User: My target is the CRISPR-associated endoribonuclease Cas2 from Nanoarchaeota, possibly just one domain of it.

Target sequence: MQYKINMYAIVVYDVNVSRQNQIREFLRKYLYHVQRSVFEGEISPSSLYYMKKILQSYIGETDSLIIYVLRDKSCLMDKIVLGEDKDLQIY

Starting minibinder, 77 residues: NLIEEAEKRIKELEEYVKNLEENIKDAENYIEMLKKEGGSDEELIEGLEIVIEIFKAYMDDFRKEAEELKKVVKALQ

This is the structural model for those sequences.
């Protein structure tokens, strides 16, 4: 139990059409497609770090991508926002 | 002991539900903001709605587990 280090990630994104295929094909290497622009699956900490770094390099100014990080399906641990953070525009 | 482990798990599950409730509320607020701005945020909104349904399903599972454990604890006392 304490030796399980994999996490669970849920990725949702809204990116320019020119980047859609690139991001989709990249995410398929790590996660499973759920619906539309949503992916999910188990991921190791090292793979999550690498995935975040590469996604950061893909994301343009008008794009939005959110990674919800859970310990497993049982606990949300983190929320990683790449690109435009629209929450800052409300308050 | 078995009762203590069950009670610890029940509390843990209730904390998981509370965390998911907060994240659902945050996602719902974010969706409302996106709808007010207009523009081409439809894909993000649809994706966030799917995420909310995923979180709700997790909460339902946790609530069911917590209720079953409460029955077990009551039976063992």
């Amino acid at each position: 139990m304490q030796y399980k280090i994999n996490m669970y990630a849920i990725v949702v994104y809204d990116v320019n059409v020119s980047r859609q295929n690139q991001i989709r094909e990249f995410l398929r290497k790590y996660l499973y497609h759920v619906q539309r622009s949503v992916f999910e699956g188990e991921i190791s900490p090292s793979s999550l770090y690498y995935m975040k770094k590469i996604l950061q390099s893909y994301i343009g100014e008008t794009d939005s991508l959110i990674i919800y990080v859970l310990r497993d399906k049982s606990c949300l641990m983190d929320k990683i926002v790449l690109g435009e953070d629209k929450d800052l525009q409300i308050y | 002991n078995l009762i203590e482990e069950a009670e610890k798990r029940i509390k843990e599950l209730e904390e998981y539900v509370k965390n998911l409730e907060e994240n659902i509320k945050d996602a719902e607020n974010y969706i409302e903001m996106l709808k007010k701005e207009g523009g081409s945020d439809e894909e993000l909104i649809e994706g966030l709605e799917i995420v909310i349904e995923i979180f709700k399903a997790y909460m339902d599972d946790f609530r069911k587990e917590a209720e079953e454990l409460k029955k077990v604890v009551k039976a063992l006392q």

What is the site like?

Model: It is a face of beta strands and neighbouring loops, met by the binder's helices 1 and 2 and the loop between them. All structures and effects on binding here are computed estimates, not measurements. Each variant is compared with the incumbent, the best design so far.

User: I'm thinking about I50L for the binder. Worth it?

Model: Ile50, in helix 2, rests against the target's Gln35, Arg36 and Val38. Probably not; binding is predicted to fall. Leucine gives no reliable pose. It is similarly hydrophobic but branches farther from the backbone, so shape may matter here.

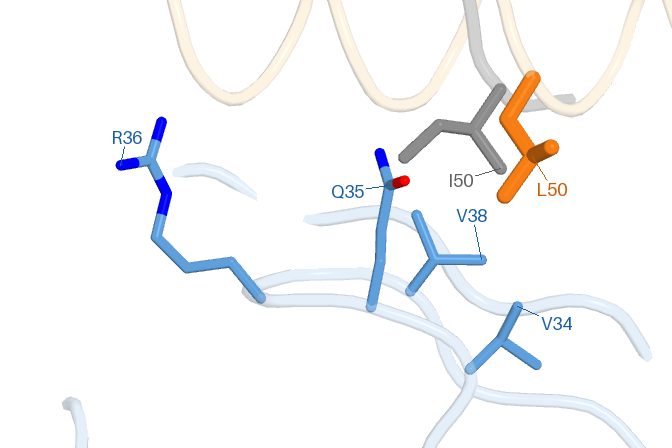
I50L beside target Gln35, Arg36 and Val38, with the old side chain gray, the new one orange and target residues blue. In every panel, a dashed line is a polar contact in that particular model; a bond that most other predictions lack is treated as absent in the text.

User: I'm tempted to drop Y16M from the panel. Would that mean missing a better binder?

Model: Tyr16, in helix 1, touches the target's Ser74. No, predicted binding is about the same. Methionine keeps that contact, which apparently needs no aromatic ring.

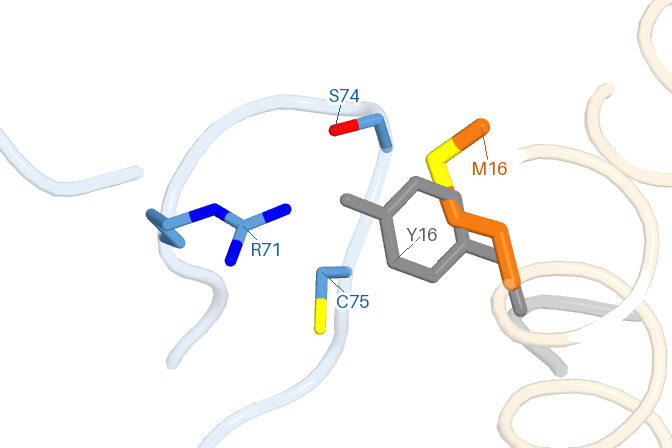
Y16M near target Ser74 and Cys75.

User: How would Y58F change the interaction with the target?

Model: Tyr58, in helix 2, lies against the target's Lys73. The mutation is predicted to strengthen binding. Phenylalanine also reaches target Tyr8 and Leu70, while the binder's Ile54 and Phe55 gain contact with target Ile10. Losing the hydroxyl probably lets the ring settle into nonpolar surroundings. This variant becomes the incumbent.

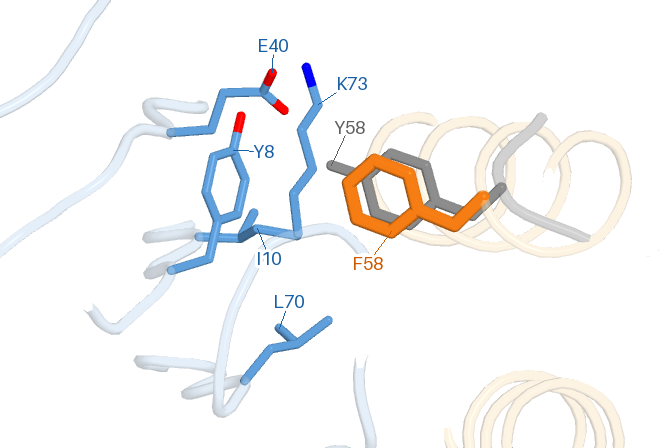
Y58F among target Tyr8, Ile10, Leu70 and Lys73.

User: If we introduced I54V, should we expect the binder to improve?

Model: Ile54, in helix 2, now sits on the target's Ile10. No, expect a decline. The complex has no dependable pose, so the reason is uncertain, but the shorter valine may leave a gap in the hydrophobic packing.

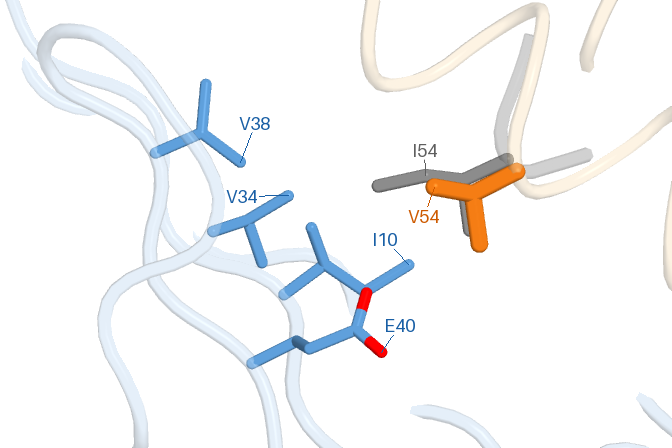
I54V near target Ile10, Val34 and Val38.

User: Does I50N disrupt the binder's association with the target?

Model: This again replaces the isoleucine against target Gln35, Arg36 and Val38. Yes, severe disruption is predicted, with no trustworthy pose. Asparagine fares worse than leucine, suggesting that the position needs nonpolar character as well as isoleucine's shape.

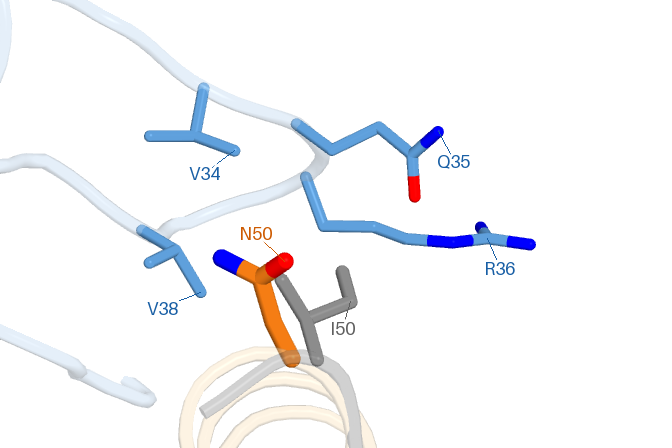
I50N laid onto the earlier design's pose, beside target Gln35, Arg36 and Val38.

User: Is F55L worth making?

Model: Phe55, in helix 2, contacts the target's Ile10 and Tyr68. Not for binding; no change is expected. Leucine only grazes Ile10, so the ring's packing seems dispensable. The incumbent keeps phenylalanine.

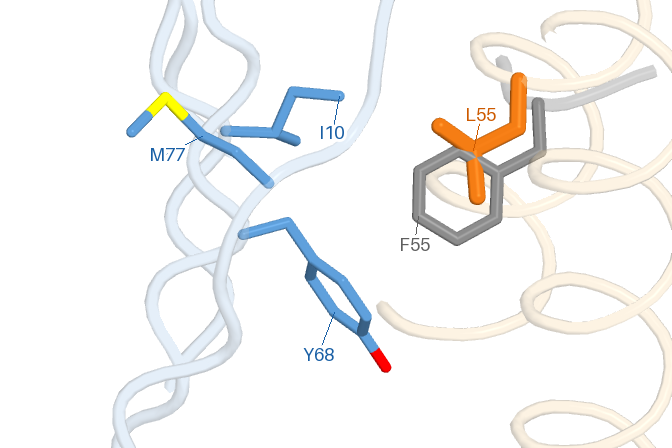
F55L near target Ile10 and Tyr68.

User: Would dropping D41K mean missing a better binder?

Model: Asp41, in the binder's loop, lies near the target's Asp14 and Glu84. Yes, keep it; predicted binding is far better. Lysine lies along Asp14, forms a salt bridge with Glu84, and hydrogen-bonds to target Ser64 and the Thr62 backbone. The binder's Tyr30 also gains a hydrogen bond to target Asp85, and its Glu43 a backbone hydrogen bond to Asp14. Turning charge repulsion into attraction likely explains the gain. D41K joins Y58F in the incumbent.

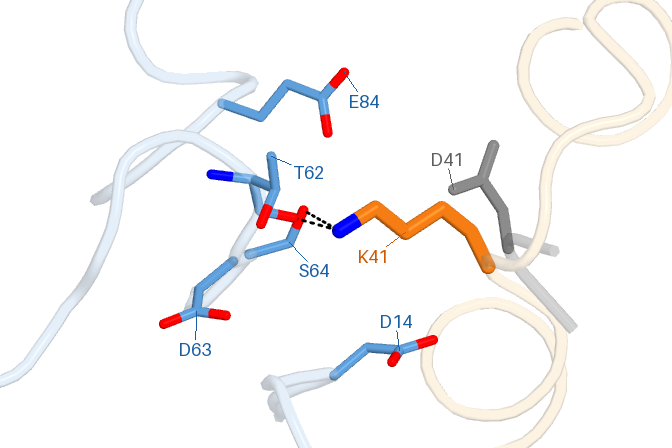
D41K among target Asp14, Thr62, Ser64 and Glu84.

User: How would K41A then change the interaction?

Model: Lys41 holds those links to target Asp14, Thr62, Ser64 and Glu84. Predicted binding weakens sharply. Alanine hardly reaches Asp14, and the new contacts of the binder's Tyr30 and Glu43 vanish. Merely removing the negative charge is apparently not enough; lysine's own interactions seem to count.

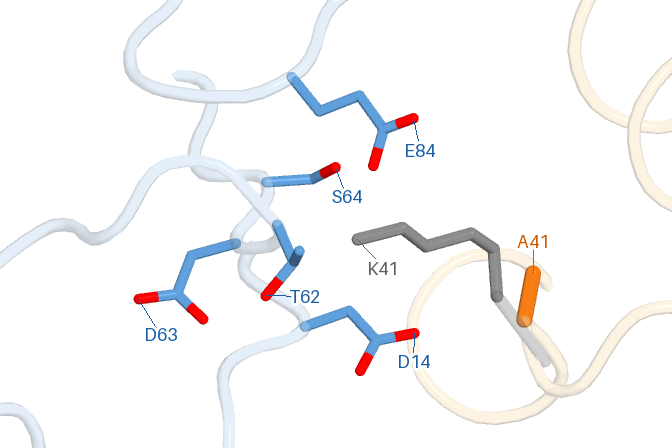
K41A near target Asp14, Thr62, Ser64 and Glu84.

User: Should we expect an improvement from F58Y?

Model: Phe58 is nestled against the target's Leu70 and Lys73. No, expect a decline. Tyrosine retains only Lys73. This agrees with the earlier result and again suggests that the hydroxyl suits this spot poorly.

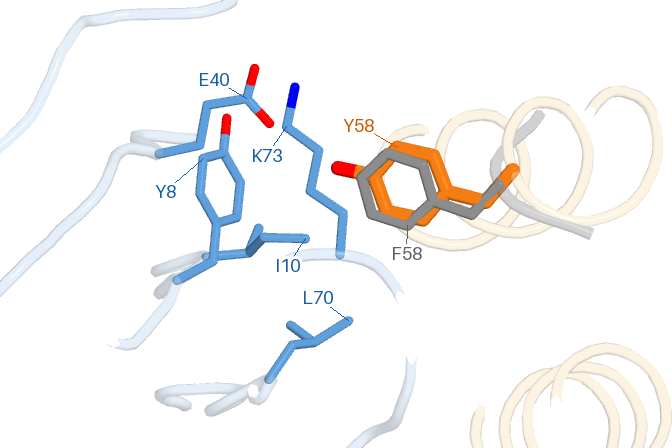
F58Y among target Tyr8, Leu70 and Lys73.

User: Does E43R disrupt association?

Model: Glu43, in helix 2, touches and hydrogen-bonds to the target's Asp14 and Ser37, using its backbone for the Asp14 bond. No, association is predicted to be unaffected. Arginine keeps that backbone bond and trades Ser37 for a salt bridge with Asp14 and a hydrogen bond to the target's Val15 backbone. Gains and losses may cancel, so Glu43 stays.

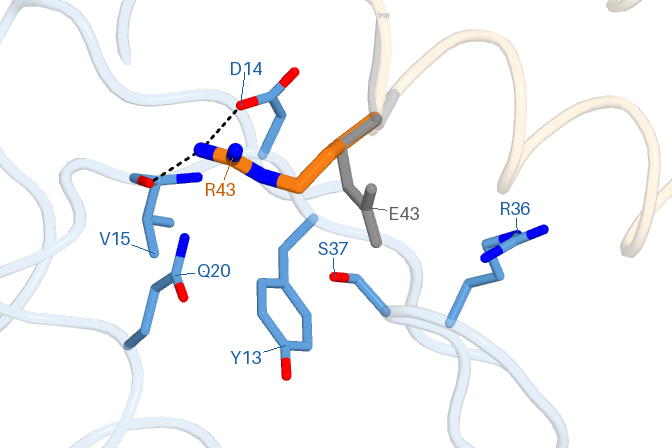
E43R near target Asp14, Val15 and Ser37.

User: I'm considering Y16W. Worth it?

Model: In the incumbent, Tyr16 meets the target's Ser74 and Cys75. Not for binding; no change is expected. Tryptophan touches the same residues. Together with methionine, it suggests that various large side chains serve equally well.

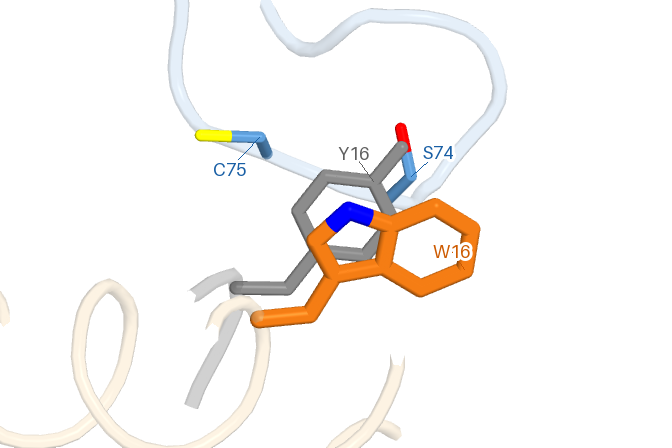
Y16W beside target Ser74 and Cys75.

User: If I leave out K41Y, do I miss a better binder?

Model: Lys41 bridges to target Glu84 and contacts Asp14, Thr62 and Ser64. No, drop it; predicted binding declines. Tyrosine leans on target Lys86 instead. The binder's Met33 gains contact with target Asp87, but its Glu43 loses the backbone bond to Asp14 and its Leu44 leaves target Val12. Bulk seemingly cannot replace a positive charge in this acidic patch.

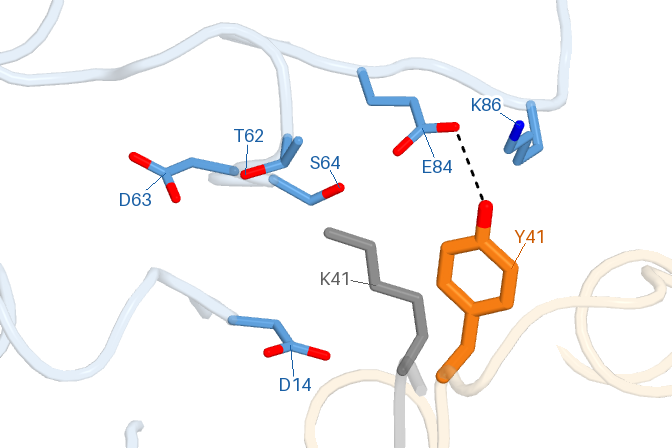
K41Y near target Asp14, Glu84 and Lys86.

User: What would M33Q do to the interaction?

Model: Met33, in helix 1, just brushes the target's Leu88. Predicted binding is essentially unchanged. Glutamine makes no lasting target contact, but there was probably little to lose.

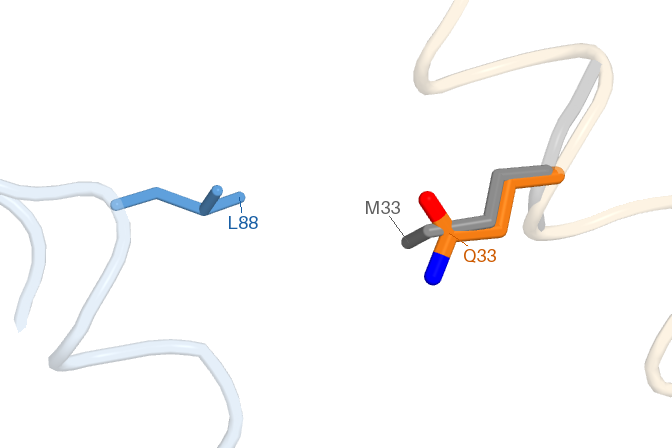
M33Q near target Leu88.

User: If we introduced L48M, would the binder improve?

Model: Leu48, in helix 2, rests on the target's Tyr68. No, expect a decline. Methionine still touches Tyr68, so the contacts do not explain the loss.

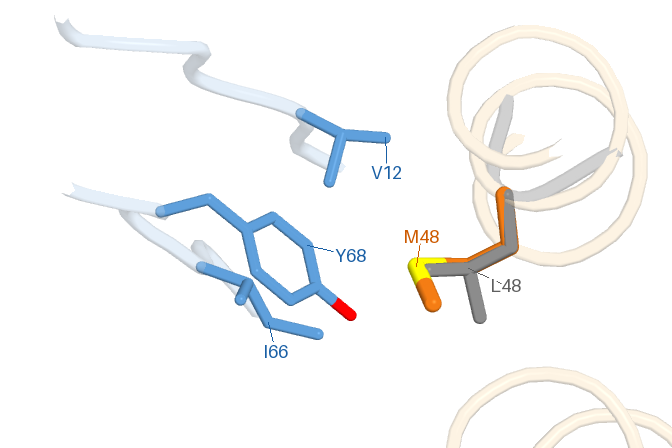
L48M near target Val12, Ile66 and Tyr68, with the old binder laid onto the new pose.

User: Does Y30H disrupt association?

Model: Tyr30, in helix 1, contacts the target's Ile66 and Asp85 and hydrogen-bonds to the latter. No, association is predicted to improve. Histidine keeps Ile66 and exchanges Asp85 for packing on target Tyr91 and a hydrogen bond to target Lys79. The binder's Asn19, Leu20 and Asn23 engage target Ser74, while its contacts from Asn19 and Asn23 to Leu76, and from Phe62 to Ser74, disappear. The smaller ring may let helix 1 seat more favorably. Y30H enters the incumbent.

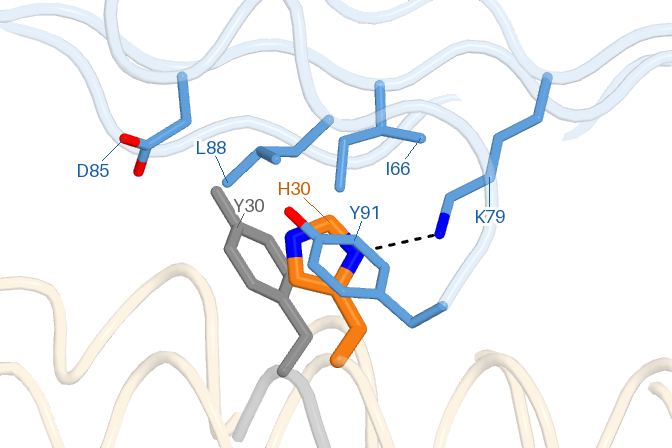
Y30H among target Ile66, Lys79, Asp85 and Tyr91.

User: And L34M, is that worth making?

Model: Leu34, in helix 1, only skims the target's Asp85. Probably not; binding is predicted to fall steeply. Methionine skims it too, so the local contact explains little. However, the binder's Asn19, Leu20 and Asn23 lose Ser74, the asparagines return to target Leu76, and its Tyr16 gains target Cys75. Leu34 may therefore help position helix 1.

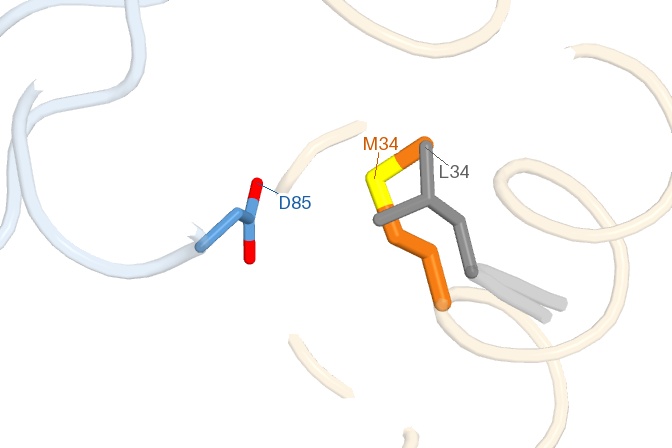
L34M near target Asp85.

User: Which design comes out best overall?

Model: The one carrying Y30H+D41K+Y58F. It is predicted to bind far better than the start, with a confidently modelled interface.

Final sequence: NLIEEAEKRIKELEEYVKNLEENIKDAENHIEMLKKEGGSKEELIEGLEIVIEIFKAFMDDFRKEAEELKKVVKALQ

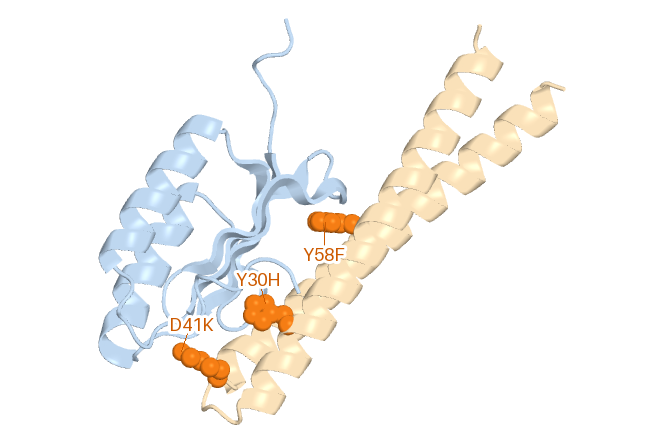
The whole final complex, with the target pale blue, the binder pale orange and side chains that differ from the start as orange spheres.

User: So what does this target want from a binder?

Model: The predictions favor lysine at binder position 41, facing the target's acidic Asp14 and Glu84. Along helix 2, they favor well-fitted nonpolar side chains: Leu48 on target Tyr68, Ile50 against Gln35, Arg36 and Val38, Ile54 on Ile10, and Phe58 by Tyr8 and Lys73. In helix 1, they favor His30, reaching target Ile66, Lys79 and Tyr91, with Leu34 retained despite its slight contact. Binder positions 16, 33, 43 and 55 tolerate the substitutions tried.

The predictions argue against aspartate, alanine or tyrosine at 41, asparagine at 50, and tyrosine at 58 or 30. They also disfavor seemingly mild swaps: leucine at 50, valine at 54, and methionine at 34 or 48.